Tuning a minibinder against a bacterial solute-binding protein

The surface this binder covers includes an exposed strand, a neighbouring helix and several loops. It belongs to a solute-binding protein family 3/N-terminal domain-containing protein from Enterobacteriaceae, of which the sequence here may be a single domain. All structures and binding outcomes below are computational estimates, and none has been measured.

The target: MIPITSQNRIPLLQNGTFDFECGSTTNNAERQKQAAFSNTIFVVGTRLLTKKGGDIKDFADLKGKAVVVTSGTTSEVLLNKLNEEQKMNMRIISAKDHGDSFRTLESGRAVAFMMDDALLAGERAKAKKPDNWEIVGKPQSQEAYGCMLRKDDPQSQKADG

The starting binder, 90 residues long: SLIRYIKLVFPLKGGGKITFLFPENERRAAERLARLFRRNPNKIDLMAGIFPEFAKSPDPEAQRLLAEFFRDPTEKTMEKLAKKYEEMQQ

Structure prediction before any mutation:
């Protein structure tokens, strides 16, 4: 386990793409008084969902291919950036939501669906034939999610006594 | 002051992994998460898909349920997340 300090926290988080939904713990004494908070962070990496046994094993294999992302996500921004910077000539399909993205992959209109590996795992698990799909590719970014719930939250303030 | 973290890593069946960092003073919650997923290995992938969606949701109930789960990971709090997620999909 790597110790996390106030200085360490920022560099570790900045090594990847982070969607930080909850406040910083810069003033730890004040936040300790609000001990109902959860400071748990979960970390995911952006990868590819694709047909098992197919030709896509990493992001380099996407050159010239149709790839689906969900509109309005950091994955959409990242994929467009990769396409432009590395001149990959991908046909990028932006779907309305993650279910539509998976249907676009499942239909064969795209050879891969790019998203957080945790979200891809959830979509794969909901598929009619999960074993037809695999998550591949070196993670392109890391995203961390964390939340704090204040002690004065009505649910956290209820006592049993 | 330094905050130390407990690192938990769970492989995902389709490939990849999900990593959790619990502050040291939340050791009990980390141990409960490990026990929960050891007892329920077939739920890890489904729950992994739920966590980012709830963390990003503007719905205050979704964010409250997510925080409740990480504060006390049990089958009960996991089922609350799963039920809310199903409602959000309709």
């Amino acid at each position: 386990m790597i110790p996390i300090t106030s200085q360490n926290r920022i560099p570790l988080l900045q090594n990847g793409t982070f969607d930080f939904e909850c406040g910083s713990t810069t003033n730890n004494a004040e936040r300790q008084k609000q001990a109902a908070f959860s400071n748990t962070i979960f970390v995911v990496g952006t990868r590819l969902l694709t047909k098992k046994g197919g030709d896509i094993k990493d992001f380099a294999d996407l050159k010239g291919k149709a790839v689906v992302v969900t509109s309005g996500t950091t994955s959409e921004v990242l994929l467009n950036k990769l396409n432009e910077e590395q001149k990959m000539n991908m046909r990028i399909i932006s779907a309305k939501d993650h279910g539509d993205s998976f249907r676009t992959l499942e239909s064969g209109r795209a050879v891969a669906f790019m998203m957080d590996d945790a979200l891809l795992a959830g979509e794969r698990a909901k598929a009619k034939k999960p074993d037809n799909w695999e998550i591949v590719g070196k993670p392109q970014s890391q995203e961390a999610y964390g939340c704090m719930l204040r002690k004065d939250d009505p649910q956290s303030q209820k006592a049993d006594g | 002051s330094l905050i130390r973290y407990i690192k938990l890593v769970f492989p995902l069946k389709g490939g990849g992994k999900i990593t959790f960092l619990f502050p040291e003073n939340e050791r009990r919650a980390a141990e409960r998460l490990a026990r929960l997923f050891r007892r329920n290995p077939n739920k890890i992938d489904l729950m992994a898909g739920i966590f980012p969606e709830f963390a990003k949701s503007p719905d205050p109930e979704a964010q409250r349920l997510l925080a409740e789960f990480f504060r006390d990971p049990t089958e009960k709090t996991m089922e609350k997340l799963a039920k809310k997620y199903e409602e959000m999909q309709q």

The binder's second strand pairs with the target's strand at Ile41 and Val43, while its second helix lies across the target's Phe42, Ala118 and Leu119. Each mutant is compared with the parent sequence, meaning the best design so far.

With E26M, predicted association with the target deteriorates sharply, and no reliable bound arrangement emerges. The binder's Glu26 sits in a loop and has no lasting contact with the target, so the contacts offer no explanation. Replacing a charge with a greasy side chain may disturb the loop itself. The mutation is dropped.

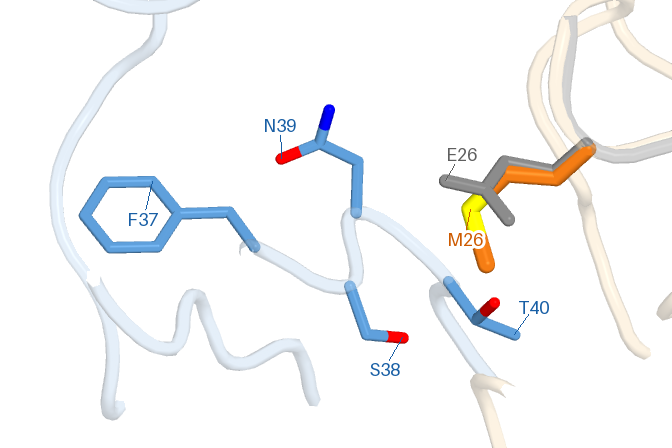
E26M overlaid on the parent's pose near target Phe37, Ser38, Asn39 and Thr40, with the old side chain gray, the new one orange and target residues blue. In every panel, a dashed line is a polar contact in that particular model; the text counts only contacts that most of the models share.

Next is Y5V, and predicted affinity worsens. Tyr5, in the binder's first strand, packs against the target's Ile4, whereas valine makes no consistent contact. Valine suits a strand, but it probably lacks the reach of the aromatic ring. Tyrosine stays.

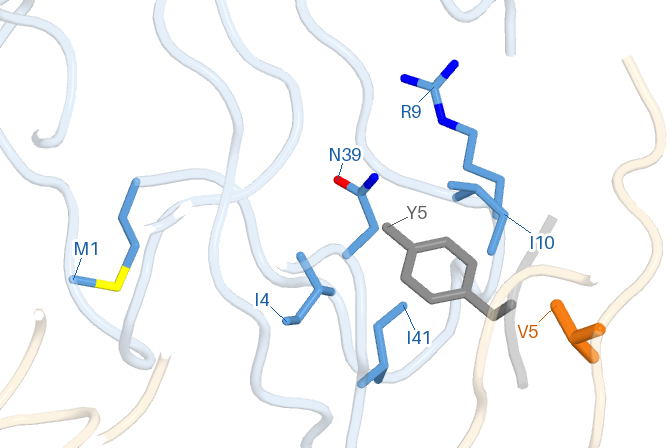
Y5V with target Met1, Ile4, Ile10 and Ile41.

K17E is expected to improve binding. Lys17, in the binder's second strand, only grazes the target's Asp117, and glutamate grazes both Asp117 and Arg47. With opposite charges nearby, there is no simple electrostatic explanation. The gain may come from the way the binder resettles: its Leu21 now packs on target Ile10 and its Glu26 hydrogen bonds to the backbone of target Asn39, although its Asp45 and Leu46 lose contacts with the target's helix. This mutant becomes the parent sequence.

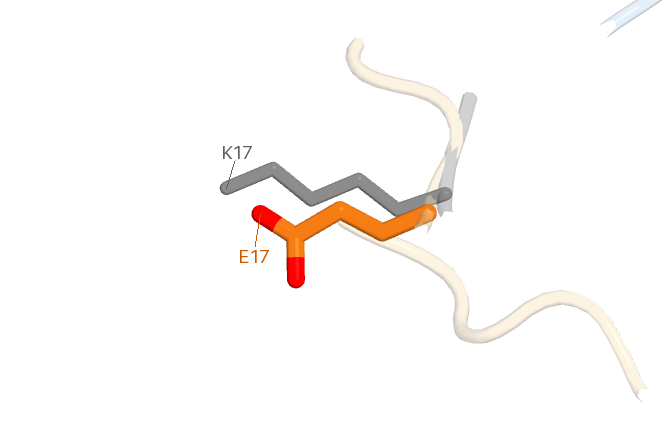
K17E, with no target residue close enough to be drawn.

Under Q63H, modelled binding is worse. Gln63, in the binder's third helix, has no stable partner, while histidine packs on the target's Cys22. As the binder moves, its Asp45 regains a backbone hydrogen bond to target Gly122, but its Glu26 loses the one to Asn39. A new contact evidently need not bring a net gain, and the parent is kept.

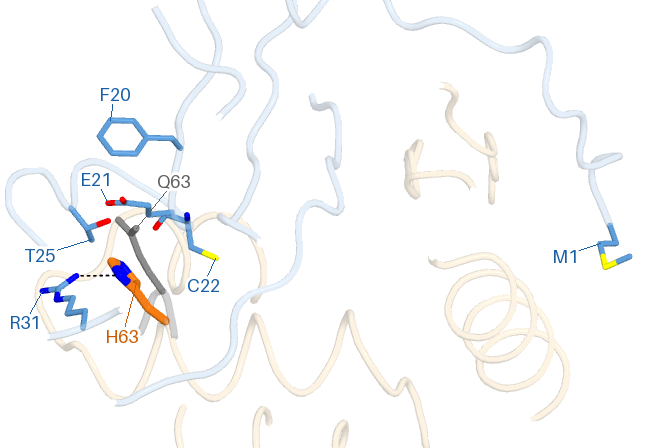
Q63H with target Phe20, Glu21, Cys22 and Thr25.

With L33F and P52V together, predicted association improves. Position 33, in the binder's first helix, makes no steady contact as either residue. Pro52, in the second helix, packs on the target's Phe42, Leu119 and Tyr145, and valine here keeps only Leu119. The binder's Asp45 recovers its bond to target Gly122, while hydrogen bonds to target Asn39 and His98 disappear. Valine restores the backbone NH that proline lacks, which might steady the helix, and phenylalanine might fill out the binder's core, but neither can be credited alone. Both are carried forward.

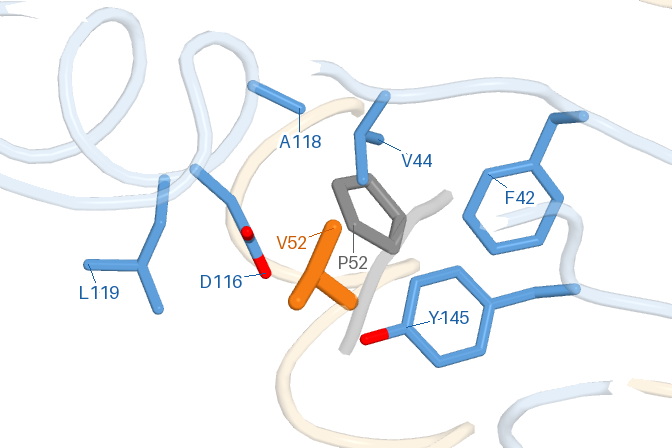
P52V with target Phe42, Ala118, Leu119 and Tyr145.

For D45Y, predicted affinity falls steeply. Like aspartate, tyrosine at this spot in the binder's second helix packs on the target's Ala121 and keeps the backbone bond to Gly122. The changes lie around it: the binder's Leu12 moves from target Ala121 to Asp117, and its Gly14 loses a backbone hydrogen bond to target Ile135. The bulky ring may displace that neighbouring stretch of the binder, and fresh contacts with target Arg124 and Ala125 do not compensate. Aspartate stays.

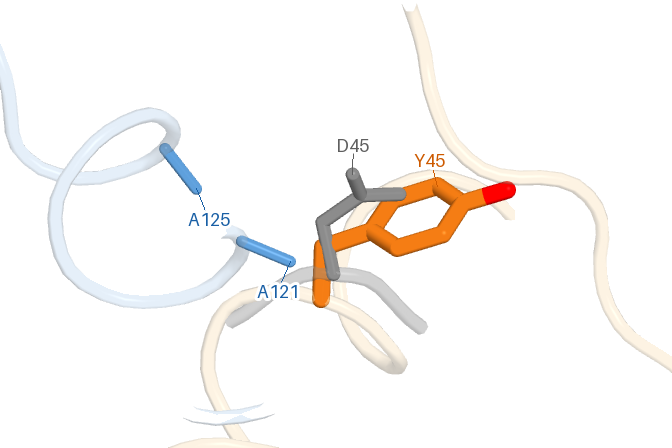
D45Y with target Ala121 and Ala125.

I6T is expected to leave binding about as it is. Ile6, in the binder's first strand, just brushes the target's Ile4, and threonine brushes Leu13 instead. Both side chains are branched and suit strands, and there seems to be little packing to lose. The parent sequence stands.

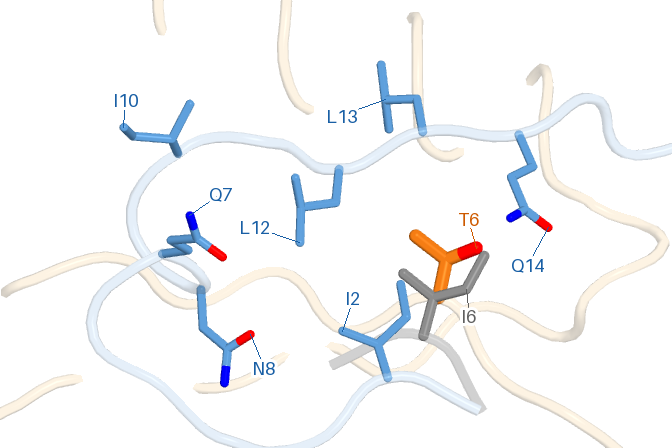
I6T with target Ile2, Gln7, Ile10 and Leu13.

Under F22Y and R27M, computed binding is essentially unaffected. Tyrosine packs on the target's Thr40 just as Phe22 does from the binder's second strand, so the added hydroxyl appears to be tolerated. Position 27, in the first helix, holds no contact with the target before or after. Neither mutation is kept.

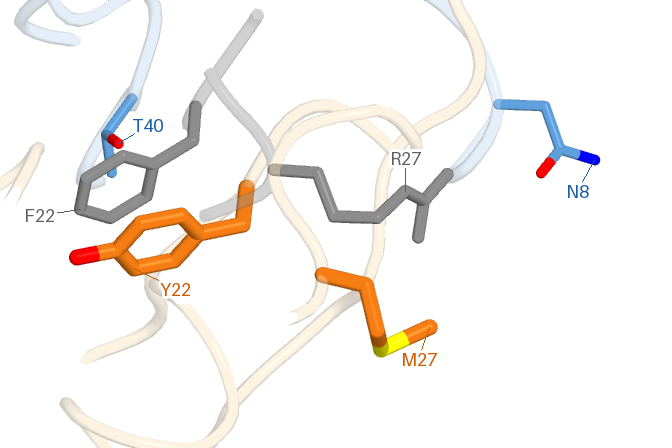
F22Y and R27M with target Asn8 and Thr40.

With E31A, predicted association holds. Neither glutamate nor alanine engages the target from this position in the binder's first helix, and both are comfortable in helices, which may be why the lost charge matters little. The parent is unchanged.

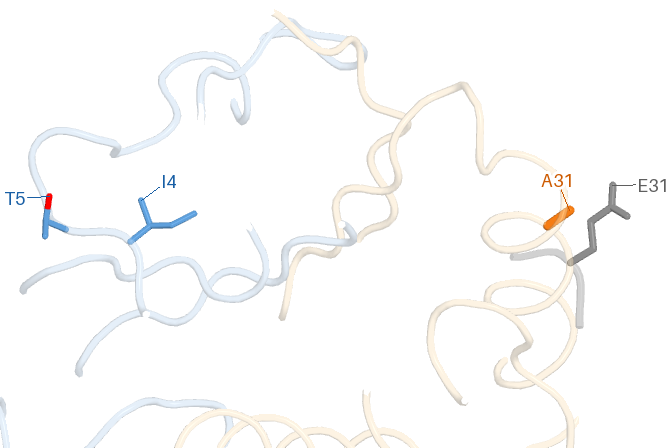
E31A with target Ile4 and Thr5.

Q63H returns, now on the parent that carries Phe33 and Val52, and predicted affinity is maintained. In this background the binder's Gln63 packs on the target's Cys22 and hydrogen bonds to its backbone. Histidine gives that up and only skims target Phe37, while the binder's Ala67 gains packing on Phe37, perhaps an even trade. The same mutation can thus fare differently in different backgrounds. Glutamine stays.

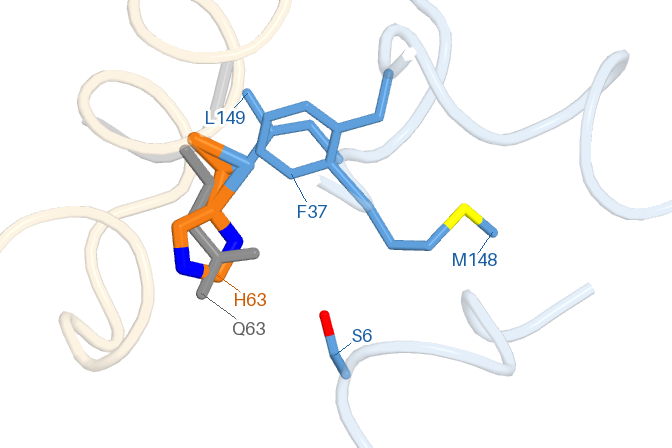
Q63H, with the parent overlaid on the mutant's pose, near target Phe37, Met148 and Leu149.

L2S is expected to make little difference to binding. In the current parent, Leu2 lies in the loop at the binder's N-terminus without a steady partner, and the small, polar serine finds none either. The binder's Gln63 slips off target Cys22 at no apparent cost. The mutation is not adopted.

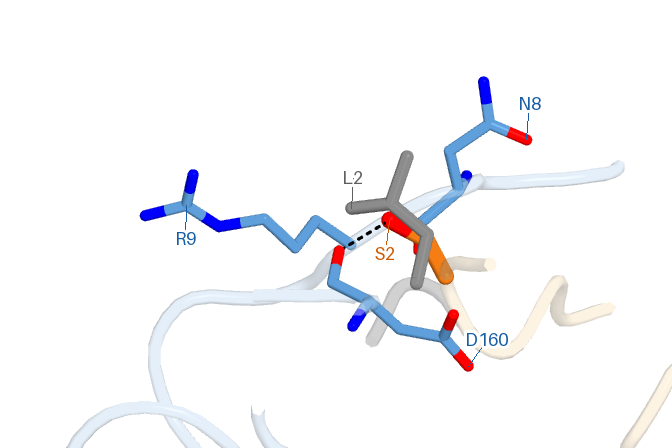
L2S, with the parent overlaid on the mutant's pose, near target Asn8, Arg9 and Asp160.

Under G14A, modelled binding is better. Gly14, in the loop between the binder's strands, offers only a backbone hydrogen bond to the target's Ile135. Alanine keeps that bond and adds packing against target Ala121, Arg124 and Ile135. Its methyl group probably fills a small hollow, and it may also make the loop less floppy. This mutant is the new parent sequence.

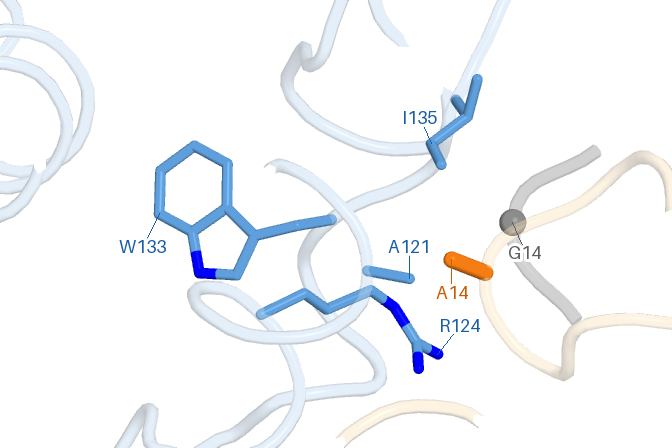
G14A with target Ala121, Arg124, Trp133 and Ile135.

With F22M, predicted association stays level. Methionine packs on the target's Thr40 as phenylalanine does, which suggests that this contact does not require a ring. The binder's Arg71 loses its packing on target Leu149 without an evident penalty. Phenylalanine is retained.

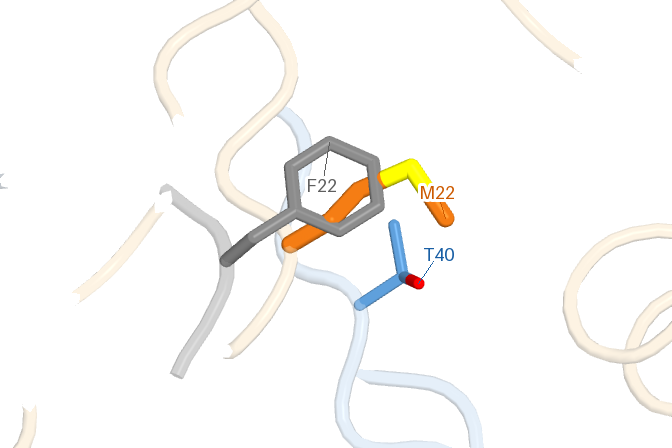
F22M with target Thr40.

For E17D together with F70L, predicted affinity drops heavily, and the model cannot place the binder with confidence. Glu17 only grazes the target's Asp117, whereas Phe70, in the binder's third helix, packs on target Thr40, Phe42 and Cys147. Leucine may be too small to span that patch, but aspartate is also a poor strand former, and the two effects cannot be separated. Both mutations are discarded.

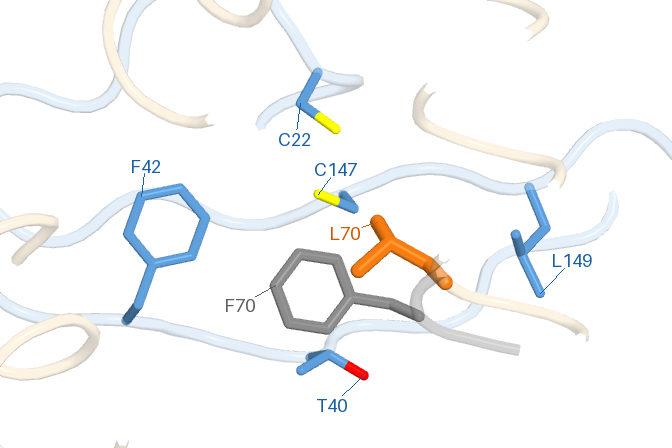
F70L overlaid on the parent's pose near target Thr40, Phe42, Cys147 and Leu149.

L2E is expected to leave binding much the same. Glutamate, like leucine and serine, makes no lasting contact from this end of the binder, so the position seems indifferent to charge as well as size. The binder's Ala67 comes away from target Leu149, and the parent is kept.

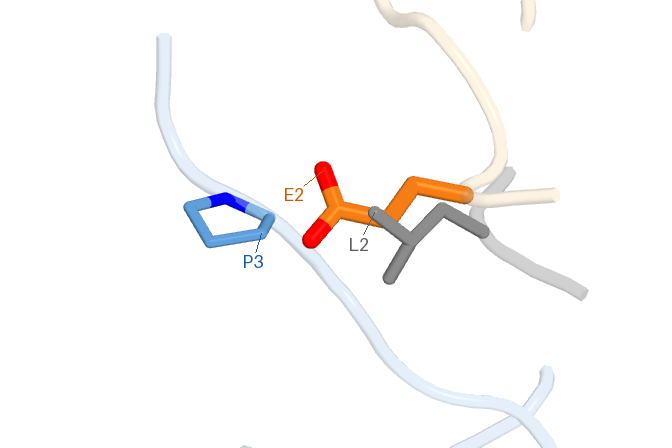
L2E, with the parent overlaid on the mutant's pose, near target Pro3.

Under K13R and F22I, computed binding is about unchanged. In the binder's loop, arginine replaces lysine with the same charge and the same glancing contact with the target's Arg124. Isoleucine at position 22 still packs on target Thr40, as the other sizeable, largely nonpolar residues do. Neither mutation goes forward.

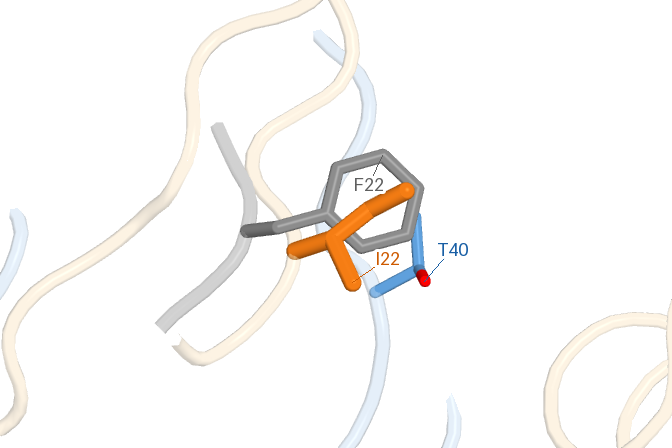
F22I with target Thr40.

With I18F and A48Q, predicted association deteriorates badly, leaving no trustworthy pose. Ile18, in the binder's second strand, lightly touches the target's Val43 and Ala118, and Ala48, in the second helix, packs on that same Ala118. Both replacements add bulk where the backbones run close together, so crowding is a plausible cause, though either mutation could be responsible. The parent sequence stands.

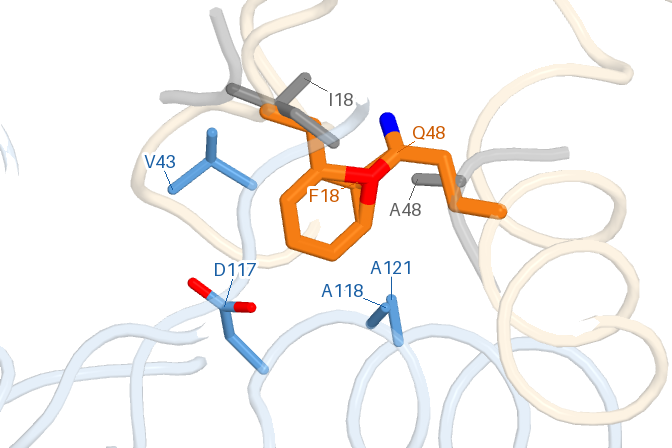
I18F and A48Q with target Val43, Asp117, Ala118 and Ala121.

The best design overall carries G14A, K17E, L33F and P52V. It is predicted to bind far better than the starting binder, and its modelled interface is a confident one.

Its sequence: SLIRYIKLVFPLKAGGEITFLFPENERRAAERFARLFRRNPNKIDLMAGIFVEFAKSPDPEAQRLLAEFFRDPTEKTMEKLAKKYEEMQQ

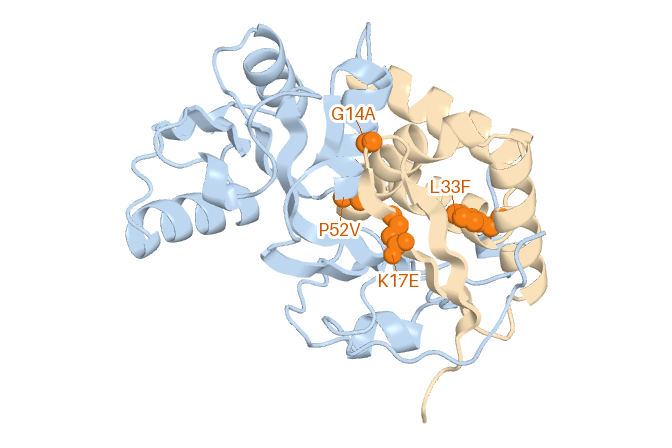
The whole final complex, with the target pale blue, the binder pale orange and the side chains that differ from the start shown as orange spheres.

The predictions favor a binder anchored by backbone hydrogen bonds: its Thr19 and Leu21 to the target's Val43 and Ile41, its Ala14 to Ile135, and its Asp45 and Gly49 to Gly122 and Ala118. Around the target's Phe42 they favor a hydrophobic cover, supplied by the binder's Phe20, Phe51, Val52 and Phe70, with Val52 also reaching target Leu119 and Tyr145 in the final model. Tyrosine at binder position 5, which ends up against target Ile41, is preferred to the shorter valine.

Along the target's helix, the modelled preference is for compact side chains. Alanine does better than glycine at binder position 14, and Asp45, which forms a salt bridge with target Arg124 in the final model, does far better than tyrosine. Glutamate is favored over lysine at binder position 17, while position 22 accepts varied nonpolar or aromatic residues against target Thr40, and positions 2, 6 and 31 tolerate the changes tried. The predictions argue against a bulky ring at 45, methionine in place of Glu26, enlarging 18 and 48 together, and shortening 17 and 70 together.